# Replacements in a nanobody against a Pinctada nacre protein

The target is a nacre protein from Pinctada: MTSHAHIVSWLFVLVIIQLEAWPCDDKSTPYNDDGNGDMAFLDRHRLRCYSRGMARFQLDLRTGEIRYEYFCCELPKNTIQFSFYTAFTFDGYGDVAYLDKQTVNCGNKAVITGFNLQRNLDGTKVRYNVICREFINISYLQCYNDATSWQSDQNGDVQALAKHNVKCASGYFINKFSLQADYNWYQIRYQYRCCKP

The starting nanobody, numbered sequentially along its chain, is: QVQLQESGGGLVQAGGSLRLSCAASGITISIARMAWYRQTPGKQRERIAIIGIDGGTIYVDSVKGRFTISRDDAKNTMYLQMNSLIPEDTAVYYCNLLRFTEDDILSFWGRGTQVTVSS

All structures and effects on binding here are computed estimates, untested by experiment.

## 1. Position 99

Does R to L at position 99 diminish predicted binding? Yes, it does. The binder's R99, in CDR3, has no steady contact with the target, yet with leucine the complex cannot be modeled confidently. The contacts do not explain this, and the starting sequence remains our working design.

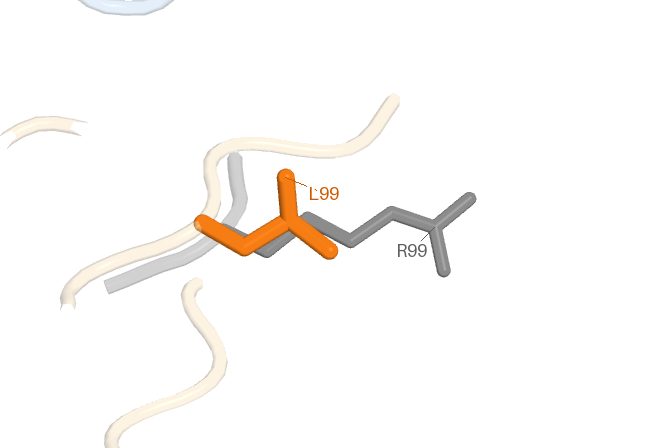
R to L at position 99, with the old side chain gray, the new one orange, and no target residue (blue elsewhere) near enough to draw. In every panel, a dashed line is a polar contact in that particular model; the text goes by what most predictions agree on, which may be fewer bonds.

## 2. Position 105

Does I to L at position 105 make a stronger predicted binder? No, a far weaker one. In CDR3, I105 rests against the target's A40, F41 and R119, and its backbone hydrogen bonds to R44. Leucine yields no reliable binding arrangement. Since both are hydrophobic and equal in size, the position of the branch probably matters.

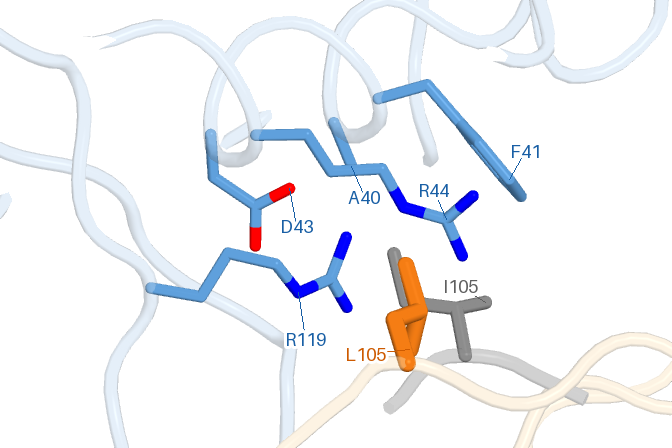
I to L at position 105, with target A40, F41, D43, R44 and R119.

## 3. Position 50

With I to Q at position 50, should we expect tighter or looser binding? Much looser, by prediction. I50, in CDR2, lies against the target's Y93, and the variant has no convincing placement. A longer side chain ending in an amide may fit poorly beside that ring.

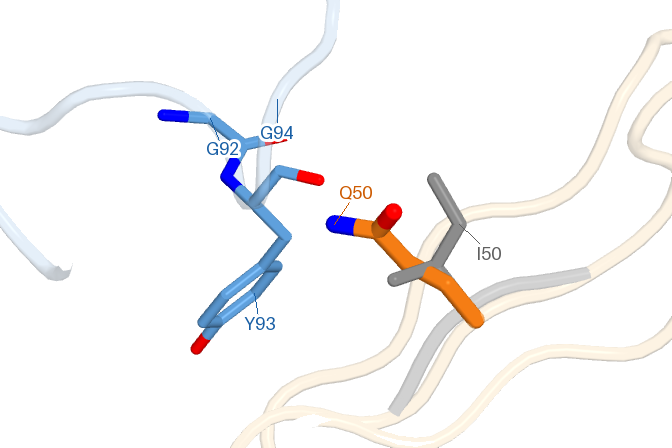
I to Q at position 50, overlaid on the earlier pose, with target G92, Y93 and G94.

## 4. Positions 58 and 103

What is the predicted consequence of I to R at position 58 together with D to Q at position 103? A large improvement. In CDR2, I58 touches the target's G92, Y93 and Y98. Arginine still lies against both tyrosines, and adds a hydrogen bond to Y98 and a salt bridge to D95. Position 103, in CDR3, only grazes the target's R119 before and after.

Arginine's long stem and charged tip offer the likelier explanation, but neither replacement is tested alone. Both enter the working design.

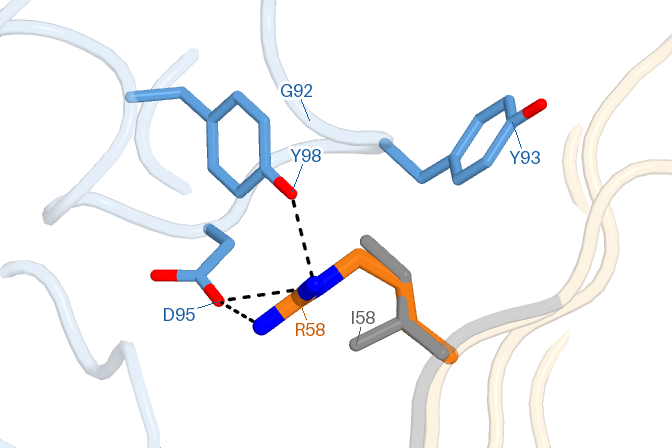
I to R at position 58, with target G92, Y93, D95 and Y98.

## 5. Position 99

On this new background, does R to L at position 99 diminish predicted binding? No, it is about the same. Neither side chain makes a lasting contact with the target, and we keep R99. The cost of a replacement can evidently depend on the rest of the sequence.

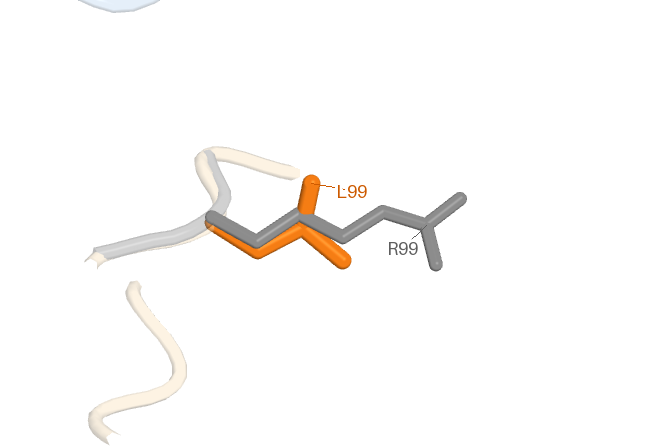
R to L at position 99, with no target residue near enough to draw.

## 6. Position 100

Is the variant with F to M at position 100 predicted to be stronger than the working design? No, far weaker. F100, in CDR3, nestles against the target's A40, R119, D122 and G123. With methionine the docking becomes uncertain, perhaps because a flexible chain cannot stand in for a broad, rigid ring.

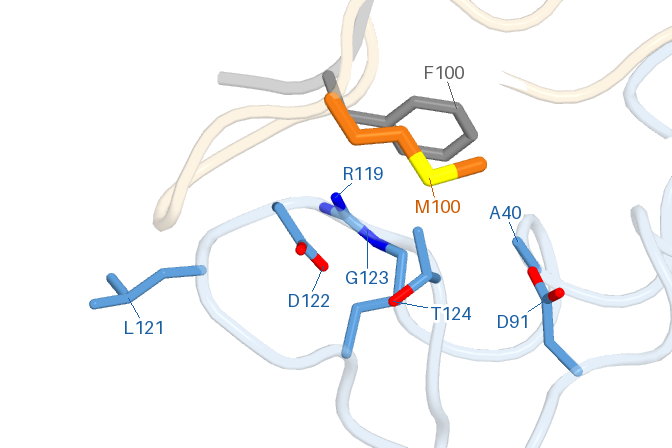
F to M at position 100, with target residues including A40, R119, D122 and G123.

## 7. Positions 58 and 105

Do R to K at position 58 and I to L at position 105 tighten or loosen modeled binding? They loosen it greatly. No dependable complex emerges to show what becomes of R58's contacts with target Y93, D95 and Y98, or of the packing around I105. Leucine has already done badly alone and may suffice to explain this, leaving lysine's share unknown.

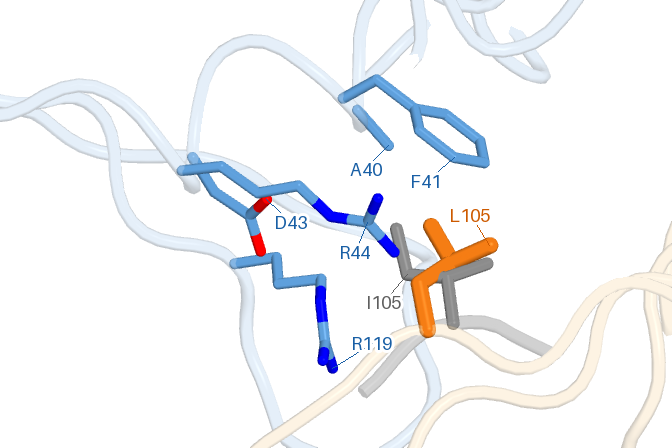
I to L at position 105, beside target A40, F41, D43, R44 and R119.

## 8. Position 50

What does I to T at position 50 bring to predicted binding? Improvement. Threonine touches the target's Y93 as isoleucine does, so the contacts alone do not explain the gain. Both branch close to the backbone, unlike the glutamine tried earlier, which suggests that a compact, branched residue fits here even when polar. T50 joins the working design.

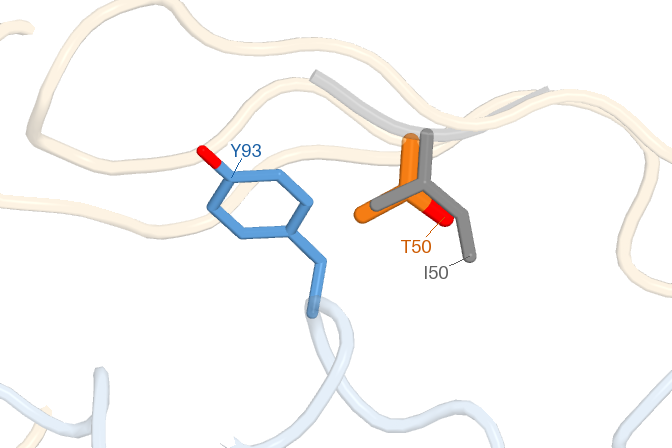
I to T at position 50, with target Y93.

## 9. Positions 100 and 104

Is predicted binding diminished by F to V at position 100 with D to E at position 104? Yes, severely. In CDR3, F100 supplies packing, while D104 forms a salt bridge with the target's R44 and a backbone hydrogen bond to R119. The variant cannot be placed with confidence. Valine may fill too little space, or glutamate may carry its charge too far out; we cannot separate the two.

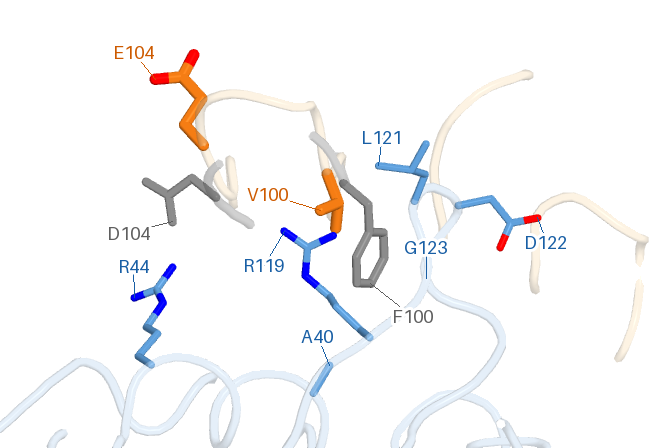
F to V at position 100 and D to E at position 104, overlaid on the earlier pose, with target residues including A40, R44 and R119.

## 10. Positions 53 and 54

Do I to L at position 53 and D to E at position 54 give a stronger predicted binder? No, a weaker one. Both CDR2 positions keep their partners: 53 touches the target's D122, and 54 touches and hydrogen bonds to Y93. The fit may be subtly poorer, but the contacts reveal no cause.

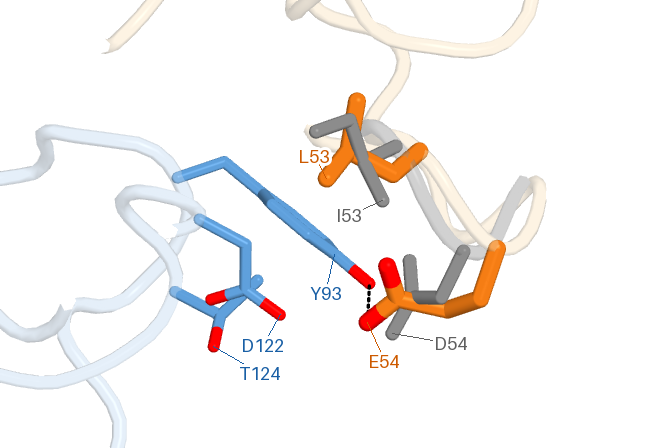
I to L at position 53 and D to E at position 54, with target Y93, D122 and T124.

## 11. Positions 100 and 104

With F to E at position 100 and D to Q at position 104, is modeled binding tighter or looser? Far looser. The nanobody sits differently on the target. E100 touches and hydrogen bonds to the target's Y98 in place of phenylalanine's partners, and Q104 keeps no steady contact, giving up R44 and R119. Losing both a ring and a salt bridge plausibly unseats CDR3.

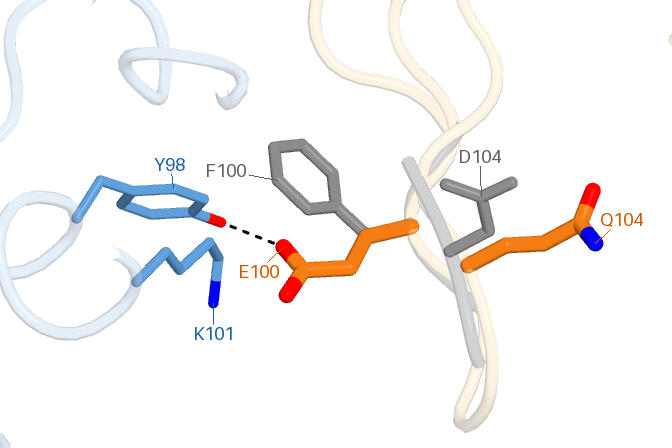
F to E at position 100 and D to Q at position 104, with the old binder overlaid on the new pose beside target Y98 and K101.

## 12. Position 33

What follows for predicted binding from R to T at position 33? A steep decline. R33, in CDR1, forms salt bridges with the target's D38 and D91, leans on Y93 and hydrogen bonds to the backbone of G123. Threonine gives no trustworthy arrangement, presumably lacking the reach and charge to join those partners.

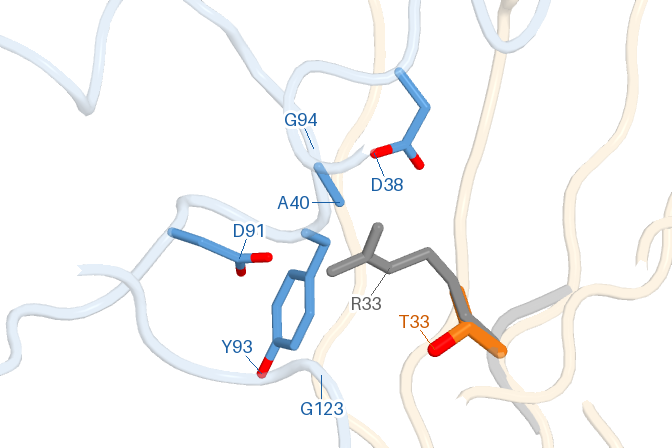
R to T at position 33, overlaid on the earlier pose, with target residues including D38, D91, Y93 and G123.

## 13. Positions 58 and 104

Do R to K at position 58 and D to G at position 104 diminish predicted binding? Yes, greatly. In the current working design, R58 touches the target's Y93 and Y98 and hydrogen bonds to Y98, though it no longer bridges to D95. Lysine keeps Y93 and makes that bridge, but loses Y98. Glycine preserves the backbone bond to the target's R119 but loses the salt bridge to R44. Either loss could matter, as could a floppier CDR3.

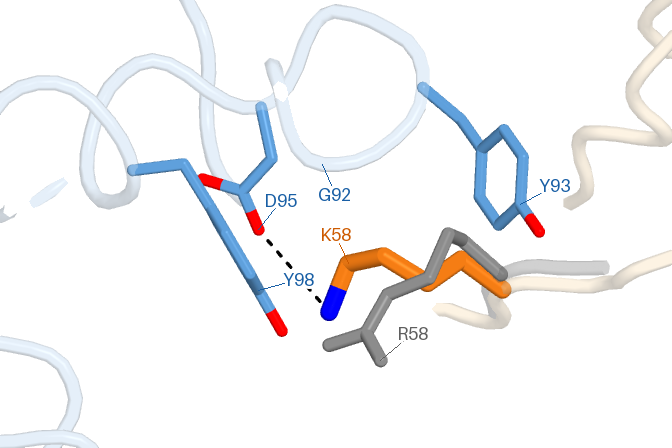
R to K at position 58, with target G92, Y93, D95 and Y98.

## 14. Position 33

Is a variant with R to S at position 33 expected to bind more strongly? No, far more weakly, and its position on the target is unresolved. Like threonine, serine offers a short hydroxyl group, apparently a poor substitute for a positive charge between the target's D38 and D91.

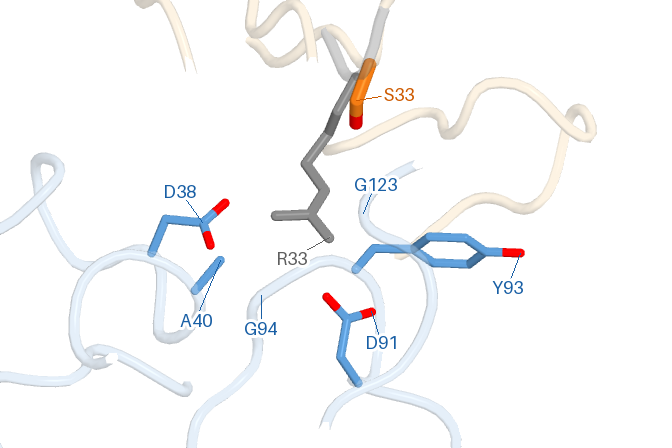
R to S at position 33, overlaid on the earlier pose, with target residues including D38, D91 and Y93.

## 15. Position 101

Does T to P at position 101 make predicted binding tighter or looser? Much looser. The backbone at this CDR3 position still hydrogen bonds to the target's R119, and the binder's F100 even gains a backbone bond to it. These contacts do not account for the decline, though proline's ring might strain the loop.

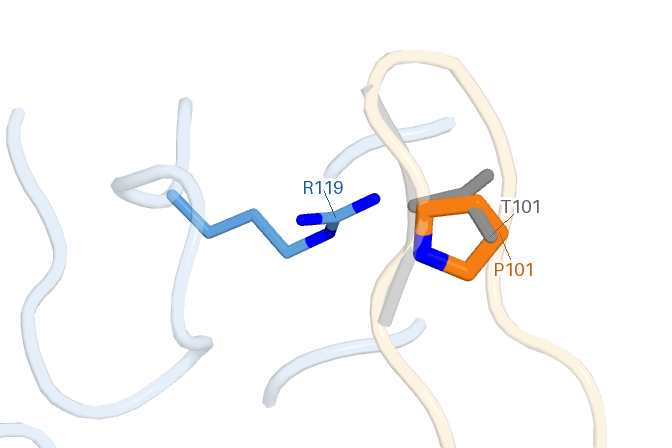
T to P at position 101, with target R119.

## 16. Positions 33 and 53

How would we sum up R to M at position 33 with I to L at position 53? A large predicted decline. The binder's R33 normally pairs with target D38 and D91, and I53 touches D122, but this variant finds no clear placement. Methionine has length without charge, which fits the other losses at 33, although leucine may contribute too.

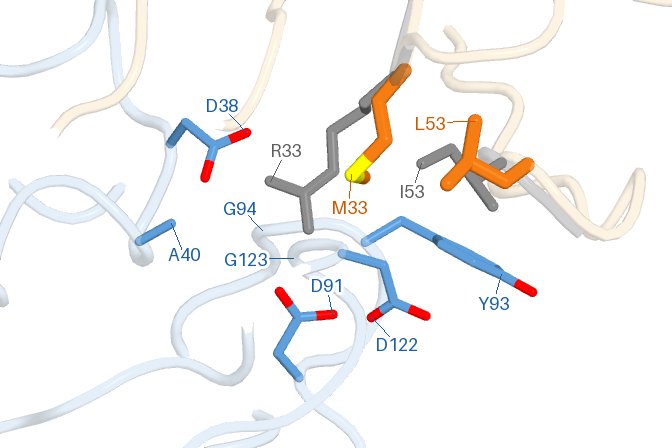
R to M at position 33 and I to L at position 53, overlaid on the earlier pose, with target residues including D38, D91 and D122.

## 17. Position 56

Is predicted binding diminished by G to T at position 56? Yes, sharply. G56, in CDR2, only brushes the target's Y93. Threonine presses against that ring, while the binder's R58 loses its contact with it. The added side chain may crowd out a more useful neighbor, or the turn may need glycine's flexibility.

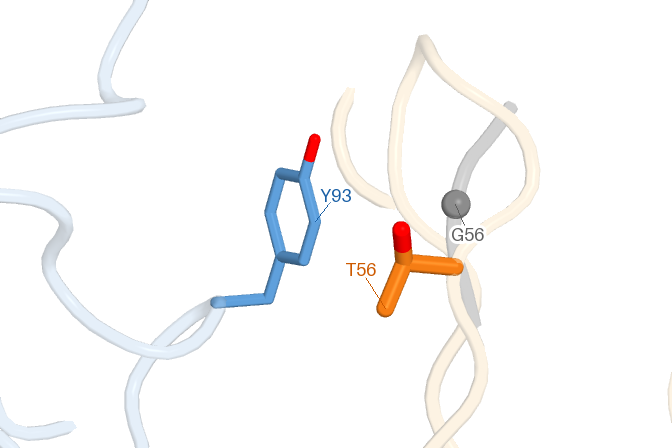
G to T at position 56, with target Y93.

## What this target wants from a binder

The best design is the variant from trial 8, carrying T50, R58 and Q103: QVQLQESGGGLVQAGGSLRLSCAASGITISIARMAWYRQTPGKQRERIATIGIDGGTRYVDSVKGRFTISRDDAKNTMYLQMNSLIPEDTAVYYCNLLRFTEQDILSFWGRGTQVTVSS

It is predicted to bind far better than the start, with moderate confidence in the modeled interface.

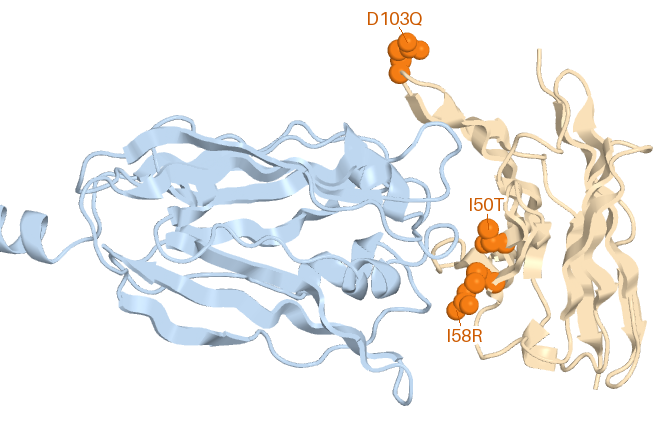
The final complex, with the target pale blue, the binder pale orange and the side chains that differ from the start as orange spheres.

The predictions favor a long, positive side chain at binder position 33, facing the target's D38 and D91. Around the target's Y93 and Y98, they favor compact T50, glycine at 56 and arginine at 58, whose gain comes jointly with Q103. In CDR3 they favor aromatic F100 and branched I105 against the target's A40 and R119, with short, acidic D104 facing R44, although 104 is only ever changed in pairs. The binder's framework also contacts the target through Y37, R47, V60, D61 and W109, all untested here.

The same predictions argue against removing the charge at 33, glutamine at 50, added bulk at 56 and proline at 101. They also call for care with seemingly mild replacements, since even leucine at 105 or methionine at 100 carries a large predicted cost.